The starting design is an antibody Fv that sits against the human adapter protein SH3BGRL. Its VH loops lie mostly on loops of the target, while CDR-H3 and VL reach a charged helix.

Target sequence: VIRVYIASSSGSTAIKKKQQDVLGFLEANKIGFEEKDIAANEENRKWMRENVPENSRPATGYPLPPQIFNESQYRGDYDAFFEARENNAVYAFLGLTAPPGSKEAEVQAKQQA

Starting design: VH: EVQLVESGAEVKKPGSSVKVSCKASGGTFSNYAISWVRQAPGQGPEWMGWIIPILGIANYAPKFQGRVTITADDFAGTVYMELSSLRSEDTAMYYCARDEYWDSGMDVWGKGTTVTVSS VL: QSVLTQPPSVSAAPGQKVTISCSGSSSNIGNNYVYWYQQLPGTAPKLLIYDNNKRPSGIPDRFSGSKSGTSATLGITGLQTGDEANYYCGTWDSSLSAGVVFGGGTKLTVL

Predicted complex (target, then binder):
């Protein structure tokens, strides 16, 4: 299951929009996911701190939401998601098989040929 | 290198309020949390609450819920703590402290500022 | 009556070692990272140990931390007169309205 770590009560417009873009994409494509709120839930903050790889953290401070996992495997942040979407590689980014007949499945089939 | 600077010492009457500020001298608070901790004379530290400025979210210790408000000013790089309905037991040194990982590990502390409540 | 229990004082001679204990519960030390702070007379607390056993840059390796179950320990070797201070443990407590708790403190005297 896809897990998206978010701050549900964030006052930042930029963070709200990034979270909405990720969650909205998952909903629109009927991809199952869970939201993990880090704002008030210290267990989610601790888990995210322990599981976001060091090379994917900011130079200082805590990684900002949204952060995307498939089960316990880190997939990336908003920028990585955005790049995957621009390249029709979101299912691969999420560690999922693209639906048959999708643009992404078409691209994958051509690369394997 | 970041240093935290609290506003100056204050003397207040019972029943009034105090608002203390905290500024980062070498940077911003963007993705750090800021805690407020007080220490009465001869006593250990007591956590009052914190704010995560980038998220705009504050949480308060139960003892202070309803009397404390912690806020941030987006562009000034400043966090504020306001404590209302002051009484003599509120006489203490008040610190702001930075928490890099939002896990209550306070790696940078201000020098503190005294609030004295007397009639 | 701190949620976290520390001995009120410890003492030892220069060059010797001491340990300072911090006892809590499953809702705090048992499930959360433990931090240790040094407070020299007239100064703000300073972080000595984070994440149970790690030292910030600039803290010498004669300071060490460990955690077992619901208890944590600060170790100080090669004691110096400048180590005379109050020492506090701190951690997140997940019970009731979740927040940071500190121990009552341990005064270290170097004789």
């Amino acid at each position: 299951v896809i897990r998206v770590y978010i701050a549900s009560s964030s006052g930042s417009t930029a963070i709200k929009k990034k979270q909405q873009d990720v969650l909205g994409f998952l909903e629109a494509n009927k991809i199952g996911f869970e939201e993990k709120d880090i704002a008030a839930n210290e267990e989610n903050r601790k888990w995210m701190r322990e599981n976001v790889p060091e090379n994917s953290r900011p130079a200082t401070g805590y990684p900002l939401p949204p952060q995307i996992f498939n089960e316990s495997q880190y997939r990336g942040d908003y920028d990585a998601f955005f790049e995957a979407r621009e390249n029709n590689a979101v299912y691969a980014f999420l560690g999922l098989t693209a639906p048959p007949g999708s643009k992404e499945a078409e691209v994958q089939a051509k690369q394997q040929a | 290198e970041v240093q935290l600077v609290e506003s100056g010492a204050e003397v207040k009457k019972p029943g009034s309020s105090v608002k203390v500020s905290c500024k980062a001298s070498g940077g911003t608070f963007s993705n750090y949390a800021i805690s407020w901790v007080r220490q009465a004379p001869g006593q250990g530290p007591e956590w009052m609450g914190w704010i995560i400025p980038i998220l705009g979210i504050a949480n308060y210790a139960p003892k202070f819920q309803g009397r404390v408000t912690i806020t941030a000013d987006d562009f000034a790089g400043t966090v504020y703590m306001e404590l209302s309905s002051l009484r003599s037991e509120d006489t203490a040194m008040y610190y702001c402290a930075r928490d890099e990982y939002w896990d209550s590990g306070m790696d940078v502390w201000g020098k503190g500022t005294t609030v004295t409540v007397s009639s | 009556q701190s949620v976290l229990t520390q001995p009120p004082s410890v003492s030892a001679a220069p060059g010797q070692k001491v340990t300072i204990s911090c006892s809590g519960s499953s809702s705090n030390i048992g499930n959360n990272y433990v931090y240790w702070y040094q407070q020299l007379p007239g100064t703000a607390p300073k972080l000595l140990i984070y994440d149970n056993n790690k030292r910030p840059s600039g803290i010498p390796d004669r300071f060490s931390g460990s955690k077992s179950g619901t208890s944590a320990t600060l170790g100080i070797t090669g004691l110096q007169t400048g180590d005379e201070a109050n020492y506090y443990c701190g951690t997140w407590d997940s019970s009731l309205s979740a927040g940071v708790v500190f121990g009552g403190g341990t005064k270290l005297t170097v004789l």

All structures here are modeled, so read every effect on binding as a prediction, not a measurement. Numbering is sequential along each chain, and residues without a VH or VL label belong to the target.

At the outset, VH I54, VH L55 and VH I57 cover I15, L64, P65 and A39. VH Y32 hydrogen-bonds to T60, and VH W102 rests on Y62. Along the helix, VH D103 forms a salt bridge with R49, VL N31 makes a backbone hydrogen bond to K46, and VL W92 lies against E42. Each trial modifies the best design so far, called the parent.

Trial 1 makes VL Y35H, a slight predicted setback. Neither ring keeps a steady hold on the target. The VH Y32 hydrogen bond to T60 disappears, so the cost may be indirect. The parent stays.

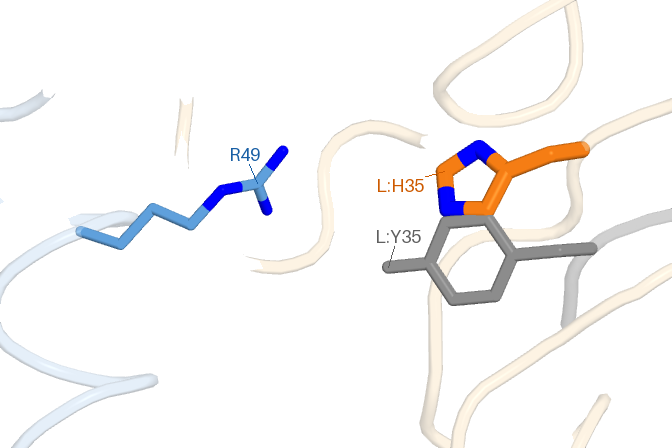
VL Y35H near R49, with the old side chain gray, the new one orange and the target's residues blue. These views use one predicted model apiece and draw its polar contacts as dashes; the text counts only contacts that most of the models share.

Under VH D103Y with VL Y35S, in trial 2, the modeled interface becomes neither stronger nor weaker. The tyrosine gives up the R49 salt bridge and only grazes E42, R45 and K46, while VL position 35 remains out of contact. New packing of VL Y33 against E50 may offset the loss. Neither change is kept.

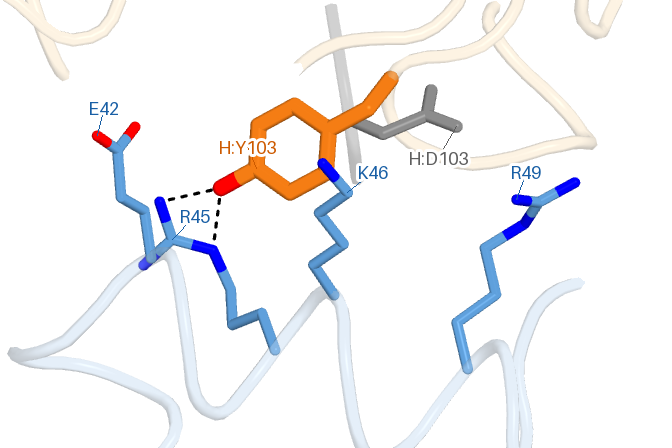
VH D103Y with E42, R45, K46 and R49.

Trial 3, VH G27F/N31R/I52F, is expected to leave the complex about as stable as before. VH F52 reaches Y62, which the isoleucine did not. VH R31 only brushes Y62 and L64, and VH F27 finds no partner. CDR-H2 also gains contacts with S10 and S12, so the contacts do not explain the flat result. The parent stands.

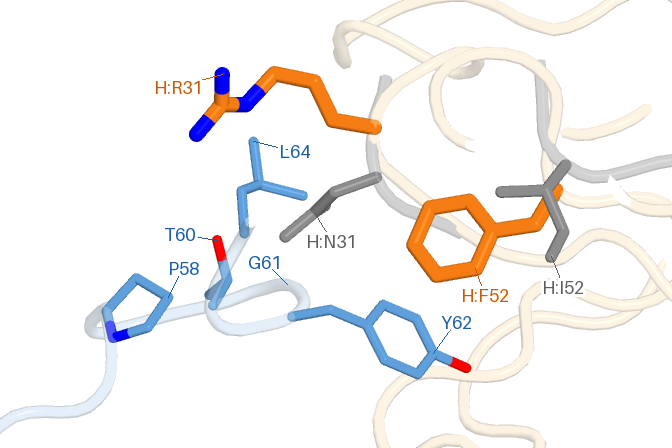
VH N31R/I52F beside P58, T60, G61, Y62 and L64.

Given VH G27Y with VL Y35S in trial 4, predicted binding drops. Neither original residue has a lasting target contact, and the variant cannot be placed reliably on the target, leaving the cause unknown. Both changes are discarded.

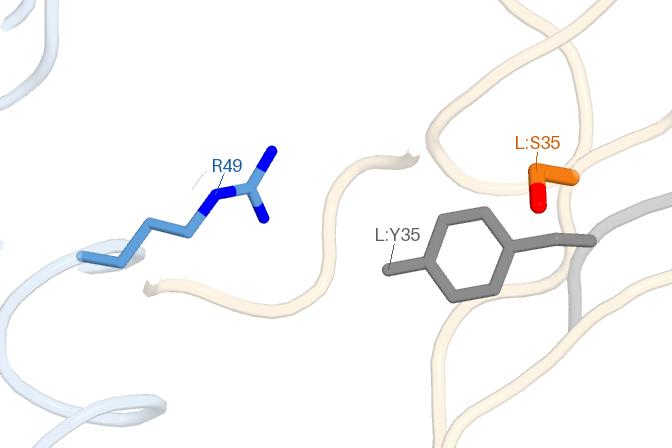
VL Y35S near R49.

Trial 5 pairs VH I52F with VL N32Q for a slight predicted improvement. The phenylalanine again settles against Y62, while VL Q32 skims K46 just as the asparagine did. Packing between the aromatic rings is a plausible source of the gain, though neither change is tested alone. This design becomes the parent.

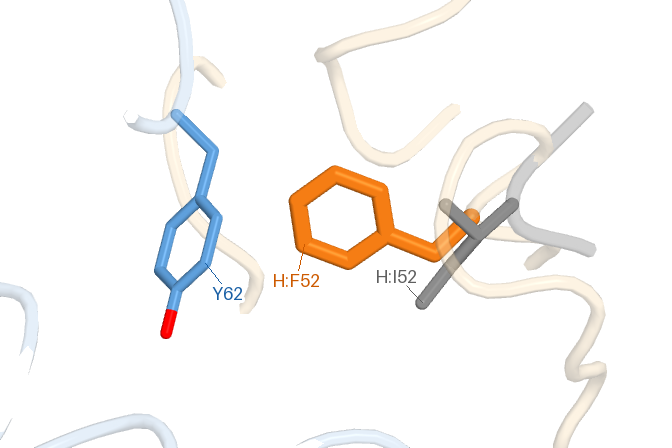
VH I52F with Y62.

Under VH I54Y/I57F with VL N31W, in trial 6, the computed interface weakens. The larger VH side chains cover the same I15, L64 and A39, but VH position 54 loses its backbone hydrogen bond to S10. VL W31 adds packing against E43 and K46, and CDR-H3 gains backbone bonds, while hydrogen bonds from VH E100 to G61 and from VL W92 to E42 vanish. The added bulk may shift the fit at the expense of useful polar contacts. None of these changes carries forward.

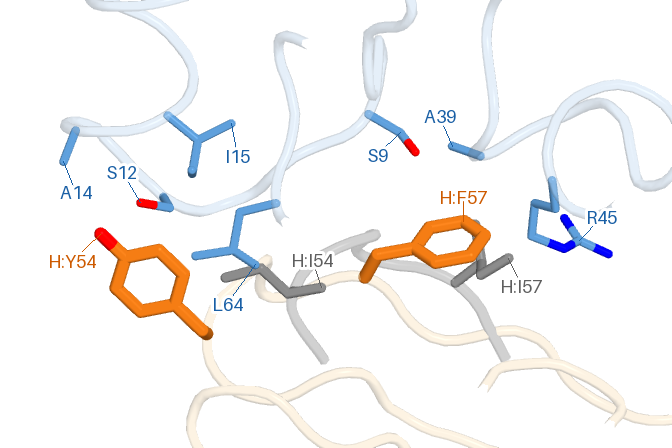
VH I54Y/I57F among target residues including I15, A39, R45 and L64.

Trial 7, VH S35H/N59K with VL Y35S/K54E/S94T, is expected to strengthen the complex. None of these positions had a steady contact, and only VL T94 now reaches the target, lightly, at E42. The other gains lie elsewhere: VH I57 meets R45, VL Y33 meets R49, and VL Q32 hydrogen-bonds to K46. This suggests better seating on the helix, though no single change can take the credit. All five enter the parent.

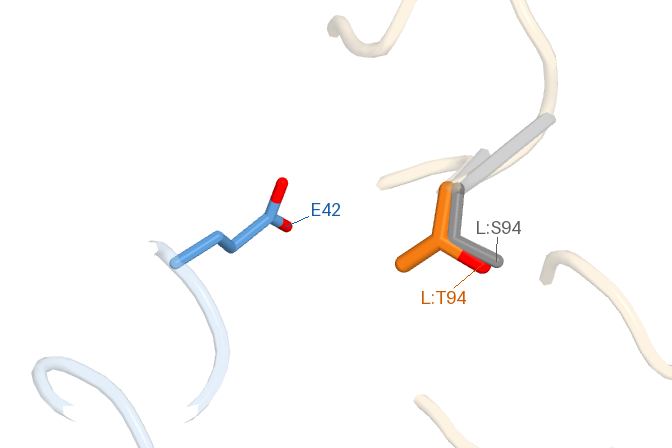
VL S94T beside E42.

Given VL Q32H in trial 8, predicted binding stays level. The hydrogen bond to K46 gives way to glancing contact with E42 and K46. New bonds from VH N31 and VH Y32 to the backbone of Y62 and G61 may compensate. The parent keeps its glutamine.

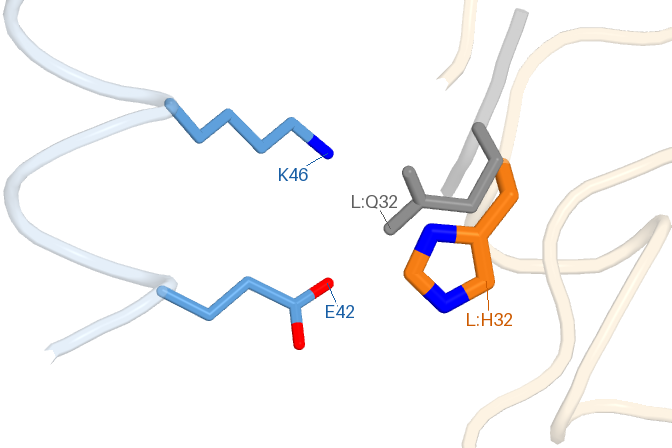
VL Q32H with E42 and K46.

Trial 9 makes VL E54K/V100W, a neutral change in the prediction. Neither position engages the target before or after. VH L55 gains a backbone hydrogen bond with S10 as VL Q32 loses its bond to K46, perhaps an even trade. The parent is retained.

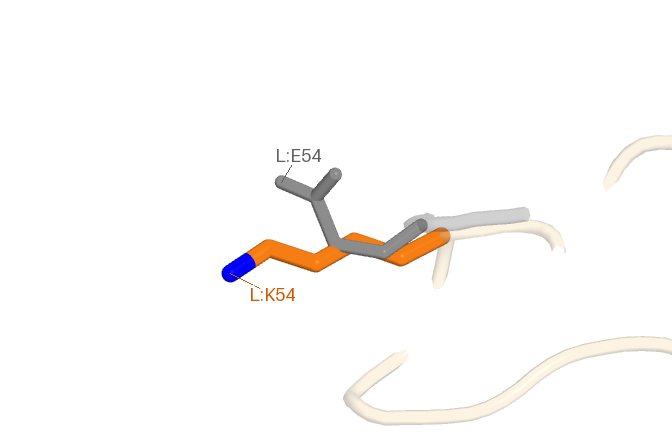
VL E54K, with no target residue close enough to draw.

Under VH L55I, in trial 10, the modeled interface becomes weaker. Isoleucine preserves the backbone bond to S9 and the packing against I38 and R45, but meets A7 instead of Y62. VH I57 also leaves R45, and VL Q32 loses its bond to K46. Branching closer to the backbone probably suits this site less well, despite the equal size. Leucine stays.

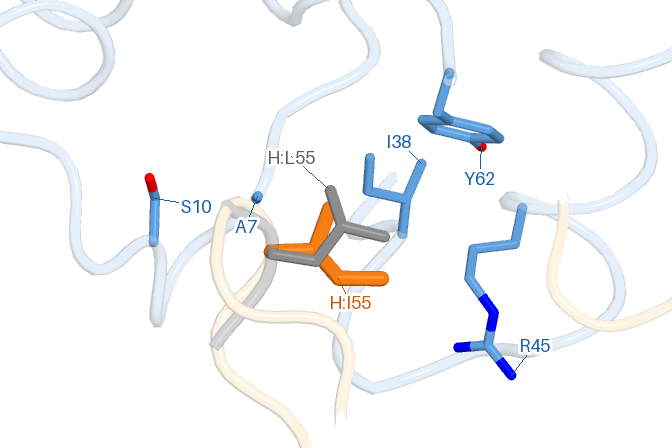
VH L55I among A7, S10, I38, R45 and Y62.

Trial 11, VH T28P with VL Q32N, is expected to leave the strength of the complex essentially unchanged. VH position 28 stays off the target, and the shorter VL N32 no longer hydrogen-bonds to K46. VH N31 exchanges one bond to the Y62 backbone for another, VH Y32 loses packing against T60 and G61, and VL T94 closes on E42. These shifts seem to balance, and the parent stands.

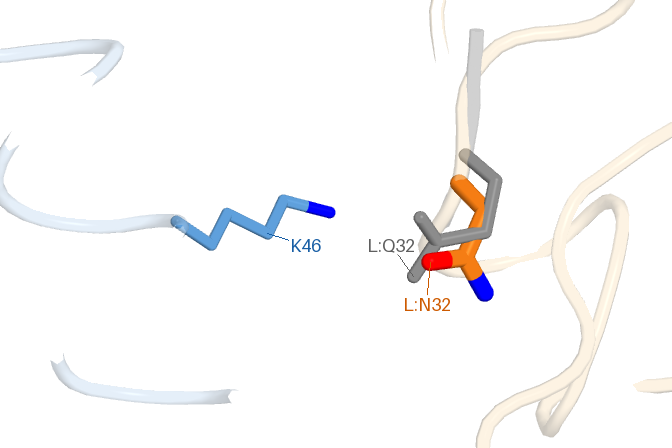
VL Q32N beside K46.

Given VH T28P/N31R with VL Q32N in trial 12, predicted binding rises. VH P28 again makes no steady contact, and VL N32 only skims K46. VH R31 gives up the asparagine's hydrogen bonds to T60 and Y62 and lies against L64. The arginine is the only difference from trial 11, so it accounts for the gain in this setting, possibly because its long aliphatic stem suits leucine. Context seems to matter, since trial 3 includes it without a net benefit. All three changes pass into the parent.

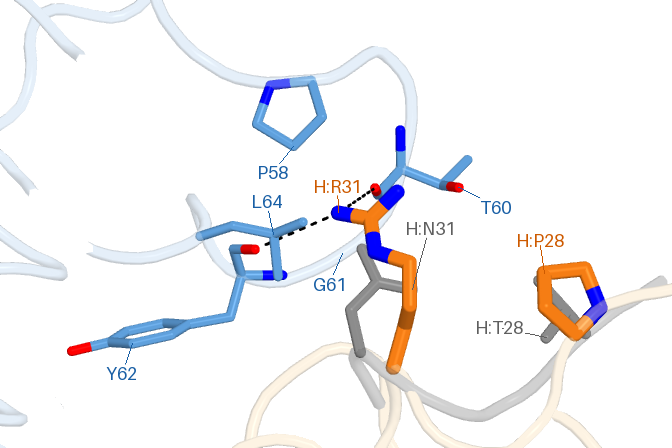
VH T28P/N31R with P58, T60, G61, Y62 and L64.

Trial 13 makes VH D103E, a large predicted setback. The charge is the same, but the longer side chain moves its salt bridge from R49 to R45 and presses against R45 and Y62. VH P53 and VH W102 gain contacts, while VH Y32 loses packing with T60, VH L55 leaves I38, and VH E100 loses its bond to G61. Because trial 2 tolerates losing the R49 bridge, this wider rearrangement is the likelier cause. Aspartate stays.

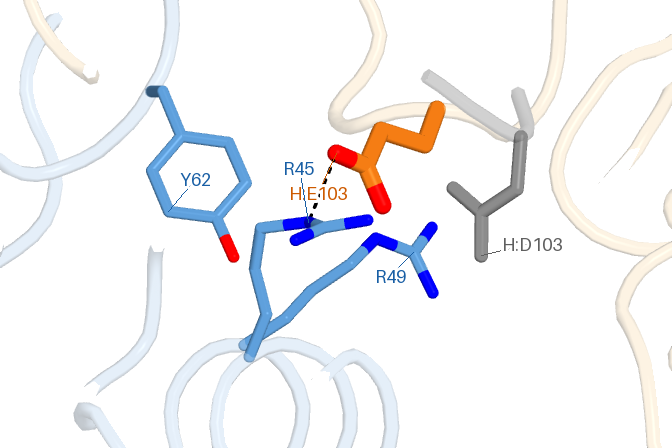
VH D103E with R45, R49 and Y62.

Under VL N32H, in trial 14, the computed interface becomes far weaker. The asparagine has only a faint contact with K46, and the variant yields no trustworthy binding arrangement, so contacts cannot explain the fall. Histidine here is neutral in trial 8, which suggests a dependence on the surrounding sequence. The change is dropped.

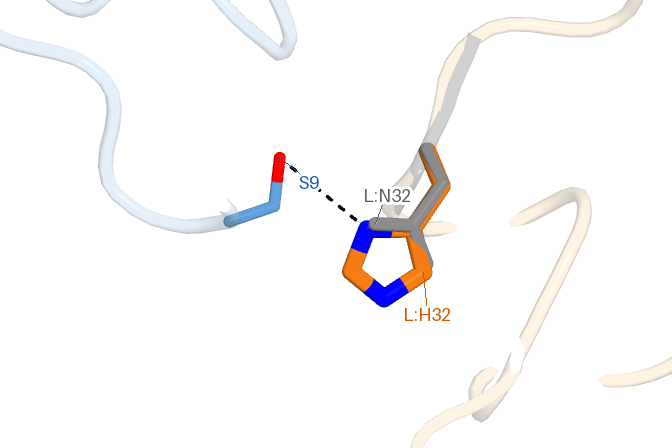
VL N32H near S9, with the old binder laid onto the new pose.

The best design comes from trial 12 and carries VH T28P/N31R/S35H/I52F/N59K and VL Y35S/K54E/S94T. It is predicted to bind far better than the start, with moderate confidence in the modeled interface.

Final design: VH: EVQLVESGAEVKKPGSSVKVSCKASGGPFSRYAIHWVRQAPGQGPEWMGWIFPILGIAKYAPKFQGRVTITADDFAGTVYMELSSLRSEDTAMYYCARDEYWDSGMDVWGKGTTVTVSS VL: QSVLTQPPSVSAAPGQKVTISCSGSSSNIGNNYVSWYQQLPGTAPKLLIYDNNERPSGIPDRFSGSKSGTSATLGITGLQTGDEANYYCGTWDTSLSAGVVFGGGTKLTVL

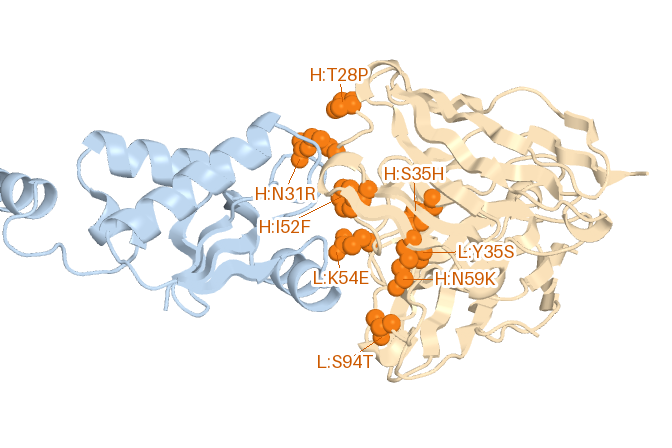
The final complex, with the target pale blue, the binder pale orange and side chains that differ from the start as orange spheres.

The predictions favor a binder that surrounds Y62 with aromatic rings, here VH F52, VH Y101 and VH W102. On the same target loop, VH Y32 and VH E100 hydrogen-bond to T60 and G61, and the long VH R31 reaches L64. Aliphatic side chains at VH I54, VH L55 and VH I57 suit the surface formed by I15, I38, A39, L64 and P65, with the CDR-H2 backbone bonding to S9 and S10. On the helix, the models favor short acids, VH D103 and VL D51, at R49, and rings that can hydrogen-bond, VL Y33 and VL W92, at E50 and E42.

They disfavor glutamate at VH 103, isoleucine at VH 55, histidine at VL 32 in the final background, and bulky aromatics introduced together at VH 54, VH 57 and VL 31. Against this target, predicted binding depends on side-chain length and branching even when charge or hydrophobicity is preserved.